Q: The target is the SoxS protein from Paracoccus: MRRRLVLGGMVALAGMRPALAAPRLRLMMVRRPGCVFCAQWDREIGPVYASRPEGRMAPLFMVDVEGPYPDGLALDRRPWLTPSFILLRDGQEVARFEGYPGAAKFFEVLRIMLDEARRSA

The starting nanobody, numbered sequentially like the target, is: DVQLVESGGGLVQPGGSLRLSCAASGFTDSIDIMSWFRQAPGKEREFIGAIEWSSGNAYYAVSEKGRFTISRDNSKNTLYLQMNSLRPEDTAVYYCAANPLWLSLKRLPPIIYWGQGTLVTVSS

Predicted structure:
């Protein structure tokens, strides 16, 4: 007669509870209308970002510097300039890079950030 | 050894203009970014803007309203801040800073070289 805890609709959960998910990495790009270097990023990185290994590891989303920012972020500080690129693990900042250094260096810097996230996990 | 020396500060009337300089020495190819900050009495240090050294591309704080212009002279390793339409609230010590990249890692805080600052006073 005794139900195991939470078995209302949760037979699915006892054996089907997802393993604790690996920390989800996302890259937050902070931008604003009229940002020249944001536009340069759009032309040079935007078309290829999602197909790159780095982009698959850290899917990108965009936020206006004036907000609104998604709930649940833990940022070290407000961005100083646009574009800013903030690597988040489960909403917590693990690294950031402010500015846009051109296409070749962008992915080099992003790999450094991703390696740091792995080491600090 | 990296050294940054600001100059050009002083007393100026509201509505006036001032040009600050930051002479850099002790490094050549390791600097990617040079920046201006300021600290008003009793306030935290505030970012003004930066320049990517090799390209000369300037970035300004999101709060900046277009009164300031950042430039550099690559041959003299000197950063400039042109300030126009100055107001009493611009009174502060102005600092330049230099670093290889504006990259901040949670585990390794960025290494930033700071100047000693130059005082700007805007008062009638």
């Amino acid at each position: 007669m005794r139900r195991r805890l939470v078995l209302g609709g949760m037979v699915a959960l006892a054996g089907m509870r997802p393993a604790l998910a690996a920390p989800r990495l996302r890259l937050m790009m902070v931008r604003r209308p009229g940002c020249v270097f944001c536009a340069q990023w759009d032309r040079e990185i935007g078309p290829v970002y999602a197909s790159r290994p780095e982009g698959r590891m850290a899917p990108l989303f965009m936020v206006d510097v004036e907000g609104p920012y998604p709930d649940g972020l833990a940022l070290d500080r407000r961005p100083w300039l646009t574009p800013s690129f903030i690597l988040l693990r489960d909403g917590q900042e693990v690294a950031r890079f402010e500015g846009y250094p051109g296409a070749a260096k962008f992915f080099e810097v992003l790999r450094i950030m991703l390696d740091e996230a792995r080491r600090s996990a | 050894d990296v050294q940054l020396v600001e100059s050009g500060g002083g007393l100026v009337q509201p509505g006036g203009s001032l040009r600050l300089s930051c002479a850099a020495s002790g490094f050549t190819d390791s600097i990617d970014i040079m920046s201006w900050f300021r600290q008003a009495p009793g306030k935290e240090r505030e970012f003004i803007g930066a320049i990517e050294w090799s390209s000369g591309n300037a970035y300004y704080a999101v709060s900046e309203k277009g009164r300031f212009t950042i430039s550099r002279d690559n041959s003299k390793n000197t950063l400039y801040l042109q300030m126009n339409s100055l107001r009493p609230e611009d009174t502060a010590v102005y600092y330049c800073a230099a670093n290889p990249l504006w990259l901040s890692l949670k585990r390794l805080p960025p290494i930033i070289y700071w100047g000693q600052g130059t005082l700007v006073t805007v008062s009638s």

A: The structures and binding effects discussed here, however plausible, are computed rather than measured.

Q: I can only afford variants that improve binding. Does editing the nanobody's alanine 58 to phenylalanine, serine 104 to methionine and arginine 107 to alanine qualify?

A: It doesn't; predicted binding goes down, and no reliable pose emerges. Alanine cannot keep Arg107's salt bridge to target Glu116, though any of these edits could be responsible.

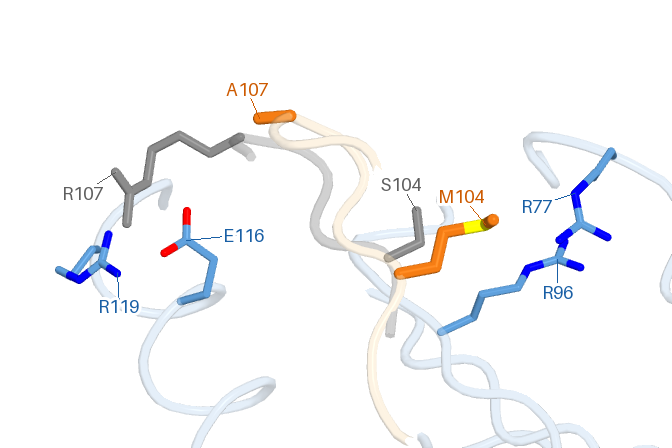
Serine 104 to methionine and arginine 107 to alanine, with old side chains gray, new ones orange and target residues, including Arg96 and Glu116, blue. These views use one predicted model apiece and draw its polar contacts as dashes; the discussion ignores those that don't recur across predictions.

Q: Should I expect tryptophan 102 to aspartate with arginine 107 to asparagine to boost binding?

A: No, expect a steep decline. The pose becomes uncertain. In the parent sequence, Trp102 lies against target Glu98, which might repel an aspartate.

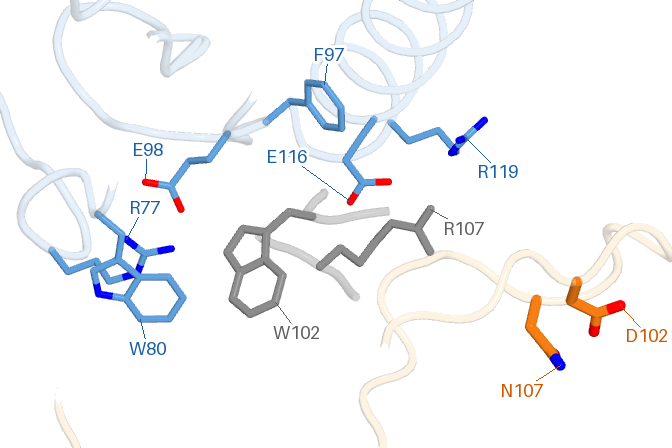
Tryptophan 102 to aspartate and arginine 107 to asparagine, overlaid on the parent pose near target Glu98 and Glu116.

Q: Do alanine 58 to tryptophan, serine 104 to leucine and arginine 107 to lysine leave affinity intact?

A: No, predicted affinity drops. Lysine preserves the charge, but tryptophan may crowd the spot where Ala58 grazes target Phe37. Without a dependable pose, that remains a guess.

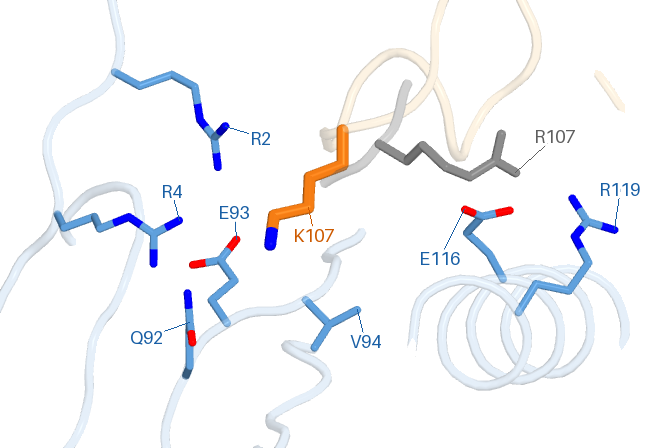
Arginine 107 to lysine, with target Glu116 and Arg119.

Q: How would tyrosine 59 to alanine with arginine 107 to asparagine change engagement with the target?

A: Modelled engagement weakens, with no settled pose. Tyr59, in CDR2, contacts target Phe37, Leu81 and Gly99 and hydrogen-bonds to the backbone of target Tyr100. Losing its ring and hydroxyl probably contributes.

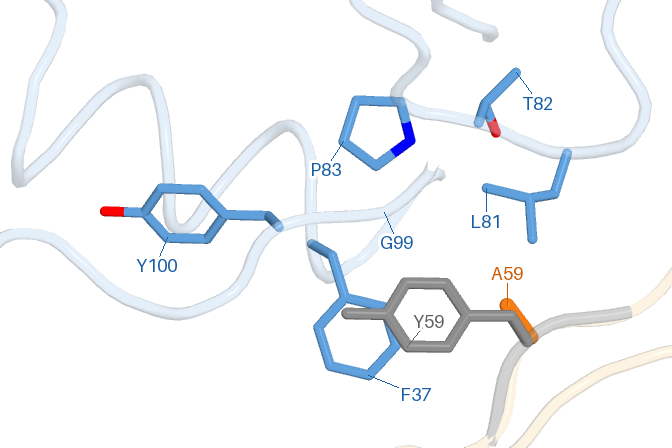
Tyrosine 59 to alanine, overlaid on the parent pose near target Phe37, Leu81 and Tyr100.

Q: Is the variant with aspartate 32 to glutamate, tyrosine 59 to isoleucine and serine 104 to tryptophan an improvement over the parent sequence?

A: No, it's a predicted step backward, and its placement is unclear. Asp32, in CDR1, has no lasting target contact to lose, whereas Ile59 gives up tyrosine's flat ring and hydrogen bond.

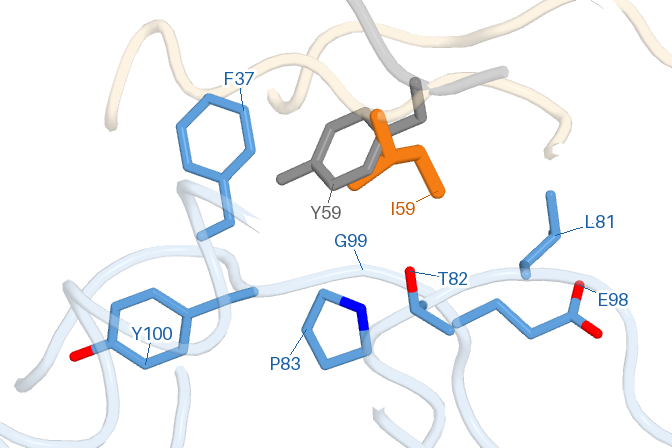
Tyrosine 59 to isoleucine, with target Phe37, Leu81 and Tyr100.

Q: Does tyrosine 59 to phenylalanine with tryptophan 102 to tyrosine earn a place in my budget?

A: It doesn't; computed binding falls, and the pose is doubtful. Both positions stay aromatic, so the missing hydroxyl at 59 or the smaller ring at 102 may matter.

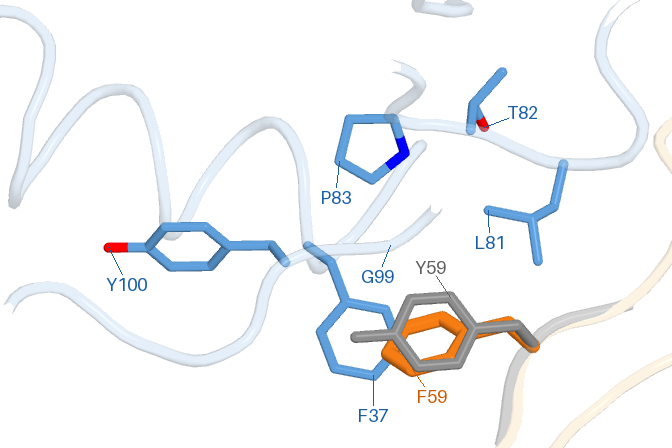
Tyrosine 59 to phenylalanine, overlaid on the parent pose near target Phe37 and Tyr100.

Q: Should I expect a boost from leucine 101 to phenylalanine, tryptophan 102 to phenylalanine and proline 110 to glycine?

A: No, expect a decline. No convincing pose appears. Of these CDR3 residues, only Trp102 consistently touches the target, although trading rigid proline for glycine could loosen the loop.

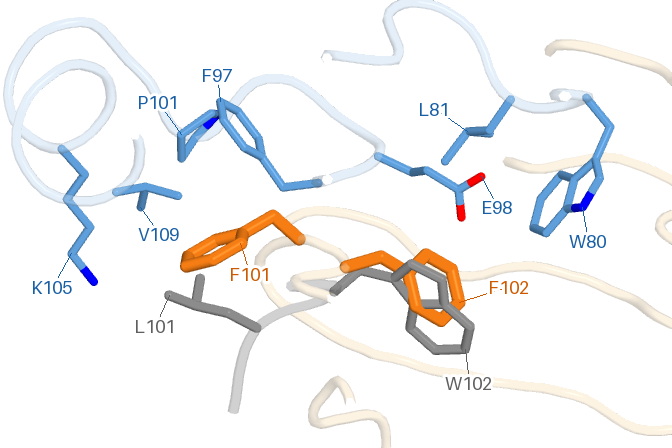
Leucine 101 and tryptophan 102 each to phenylalanine, with target Phe97 and Glu98.

Q: Does affinity hold up under tyrosine 59 to arginine with lysine 106 to serine?

A: No, predicted affinity drops, leaving no trustworthy pose. Arginine brings charge to a largely nonpolar patch, while serine cannot reproduce Lys106's salt bridge to target Asp76. Either could hurt.

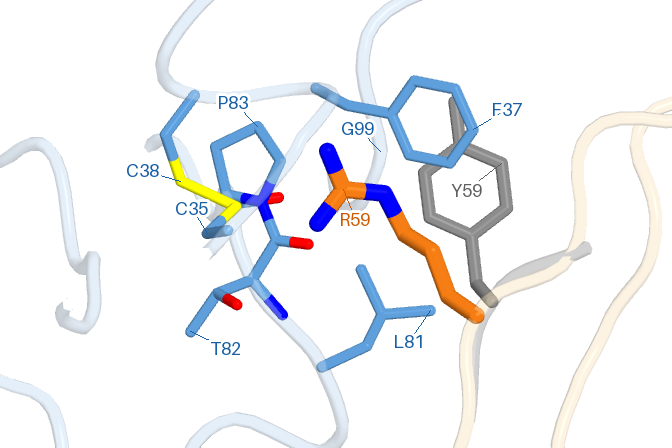
Tyrosine 59 to arginine, overlaid on the parent pose near target Phe37 and Leu81.

Q: What would tryptophan 102 to tyrosine, leucine 103 to methionine and serine 104 to tryptophan do to engagement?

A: They are predicted to weaken it, and the pose is unresolved. Leu103 nestles against target Phe97, Val109, Ile112 and Met113, a hydrophobic surface that flexible methionine may fit less well, though its effect isn't isolated.

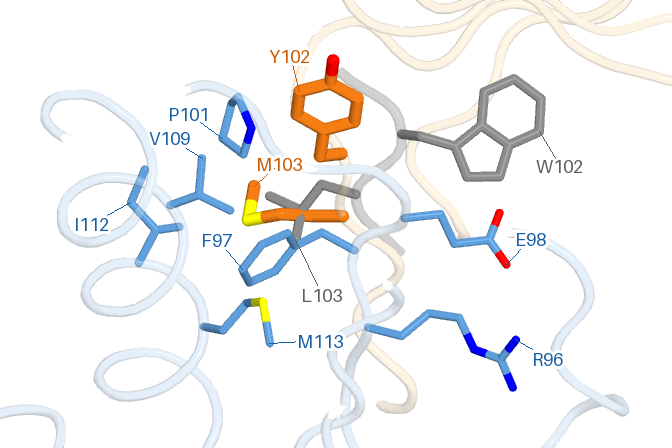
Tryptophan 102 to tyrosine and leucine 103 to methionine, with target Glu98, Val109 and Ile112.

Q: Does alanine 58 to lysine with tryptophan 102 to lysine improve on the parent sequence?

A: No, it's a computed step backward, with no clear pose. Lysine might seem suited to target Glu98, but Trp102's broad packing surface may be worth more than an opposite charge.

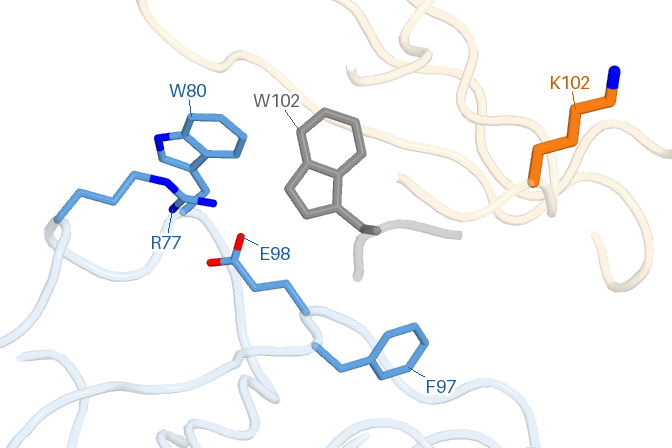
Tryptophan 102 to lysine, overlaid on the parent pose near target Phe97 and Glu98.

Q: Does isoleucine 33 to methionine with arginine 107 to serine qualify for my budget?

A: It qualifies; predicted binding rises sharply, and both edits enter the parent sequence. Ser107 replaces the salt bridge to target Glu116 with a hydrogen bond and keeps its backbone bond there, while binder Lys106 gains a backbone bond to that glutamate.

Removing a positive charge near target Arg119 may help, but the alanine and asparagine variants remove it too, so serine's particular fit or the accompanying edits presumably matter. Position 33 makes no steady target contact before or after, yet could contribute indirectly.

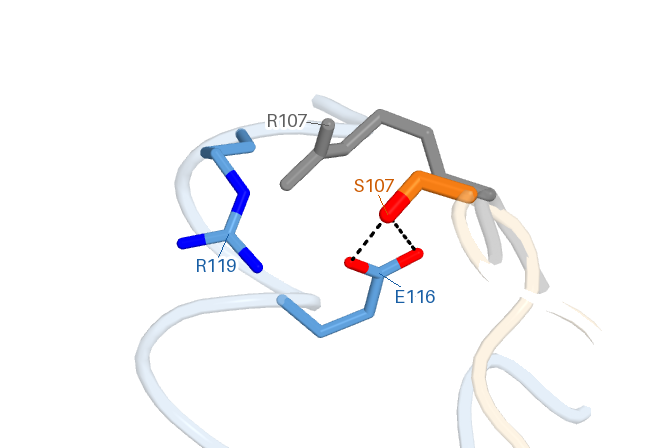
Arginine 107 to serine, with target Glu116 and Arg119.

Q: Is a boost likely from leucine 101 to phenylalanine, leucine 105 to arginine and serine 107 to tyrosine?

A: No, expect a large decline. In the parent sequence, Leu101 rests on target Phe97, while Leu105 and Ser107 meet target Glu116. Larger side chains may crowd these contacts, but there is no reliable pose to confirm it.

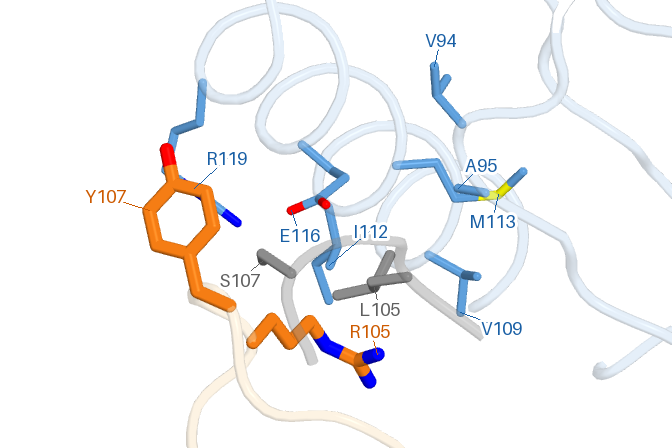
Leucine 105 to arginine and serine 107 to tyrosine, overlaid on the parent pose near target Ile112 and Glu116.

Q: Does asparagine 57 to methionine with leucine 105 to histidine leave affinity intact?

A: No, predicted affinity plunges, and placement becomes uncertain. Asn57 leans on target Phe37 and Leu105 on target Glu116. A longer chain at 57 or a polar ring at 105 could spoil that packing.

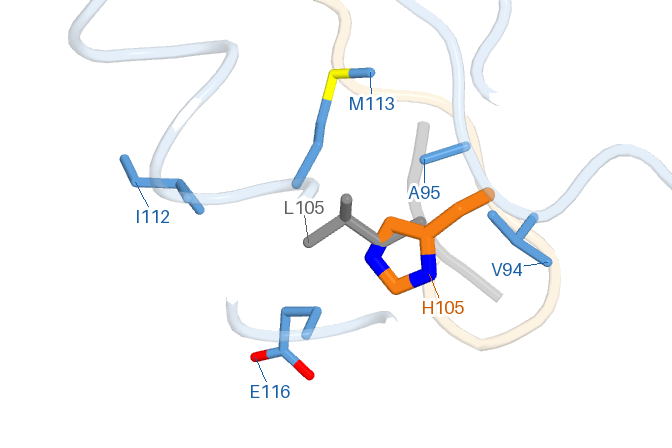
Leucine 105 to histidine, with target Ile112 and Glu116.

Q: How would leucine 101 to threonine with serine 104 to methionine change engagement?

A: Modelled engagement strengthens, and both edits carry forward. Position 101 loses contact with target Phe97, but Met104 keeps the backbone hydrogen bond to target Arg96 and adds packing against it. Met104 also appears in the first, weaker variant, so its context matters.

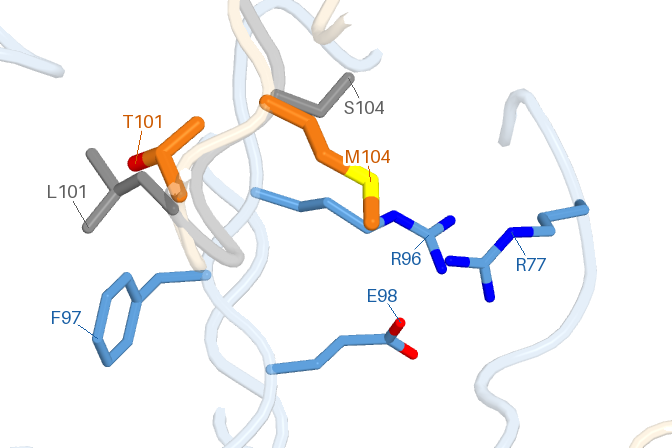
Leucine 101 to threonine and serine 104 to methionine, with target Arg96 and Phe97.

Q: Is the variant with methionine 104 to threonine, leucine 105 to isoleucine and leucine 108 to isoleucine an improvement?

A: Yes, a predicted improvement, and it becomes the parent sequence. Thr104 gives up packing against target Arg96 but retains the backbone bond. Ile105 still meets target Glu116, Ile108 has no stable target contact, and binder Lys106 gains packing against target Asp76. All three new residues are beta-branched, which might favor an extended CDR3 beside the target's strand.

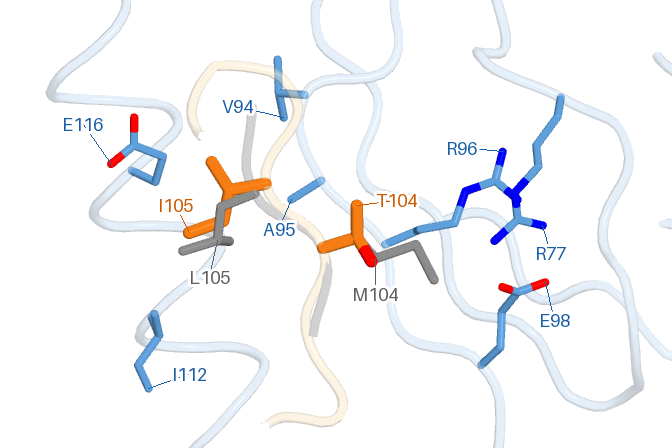
Methionine 104 to threonine and leucine 105 to isoleucine, with target Arg96 and Glu116.

Q: Is methionine 33 to asparagine with glutamate 52 to leucine worth my budget?

A: It isn't; predicted binding goes down. Position 33 loses a faint contact with target Glu98, and Leu52 only brushes target Tyr100 and Pro101, much as glutamate brushes the latter. Binder Trp102 trades packing on target Gly99 for Val109. These small shifts don't clearly explain the decline.

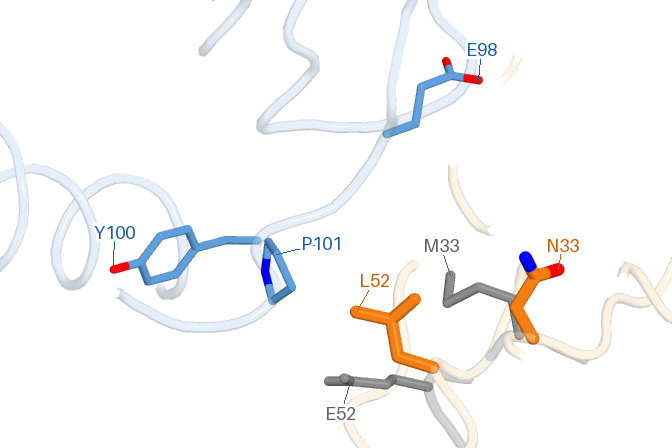
Methionine 33 to asparagine and glutamate 52 to leucine, with target Glu98, Tyr100 and Pro101.

Q: Which sequence ranks highest overall?

A: The one carrying Met33, Thr101, Thr104, Ile105, Ser107 and Ile108, predicted to bind far better than the start: DVQLVESGGGLVQPGGSLRLSCAASGFTDSIDMMSWFRQAPGKEREFIGAIEWSSGNAYYAVSEKGRFTISRDNSKNTLYLQMNSLRPEDTAVYYCAANPTWLTIKSIPPIIYWGQGTLVTVSS

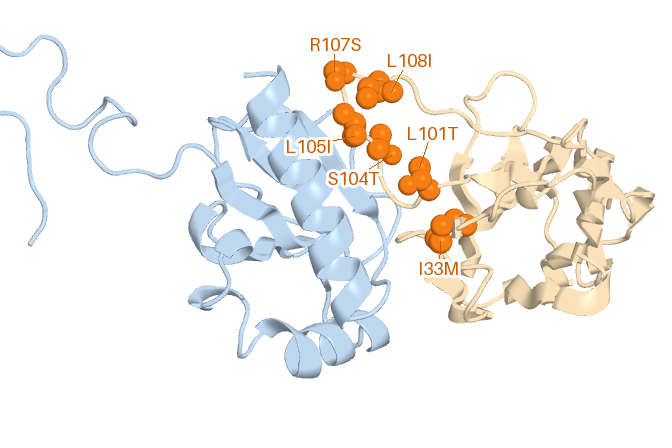
The final complex, with the target pale blue, the binder pale orange and side chains that differ from the start as orange spheres.

Q: What does this target want from a binder?

A: The predictions favor aromatic packing: framework Phe37 and Phe47 against target Trp80, Tyr59 against target Phe37 and Leu81 with its hydrogen bond to target Tyr100, and Trp102 over target Glu98, Gly99 and Pro101. Binder Val62 adds backbone bonds to target Arg32 and Trp80.

Along CDR3, they favor hydrophobic Leu103 against the target helix at Val109, Ile112 and Met113, backbone pairing from Thr104 and Lys106 to the target strand, and a positive charge at 106 for target Asp76. Target Glu116 is best met by an aliphatic residue at 105 and a small hydrogen-bonding serine at 107.

They disfavor replacing Tyr59 or Trp102, enlarging Ala58, or putting arginine or histidine at 105. Every variant combines edits, so these preferences are inferred rather than isolated.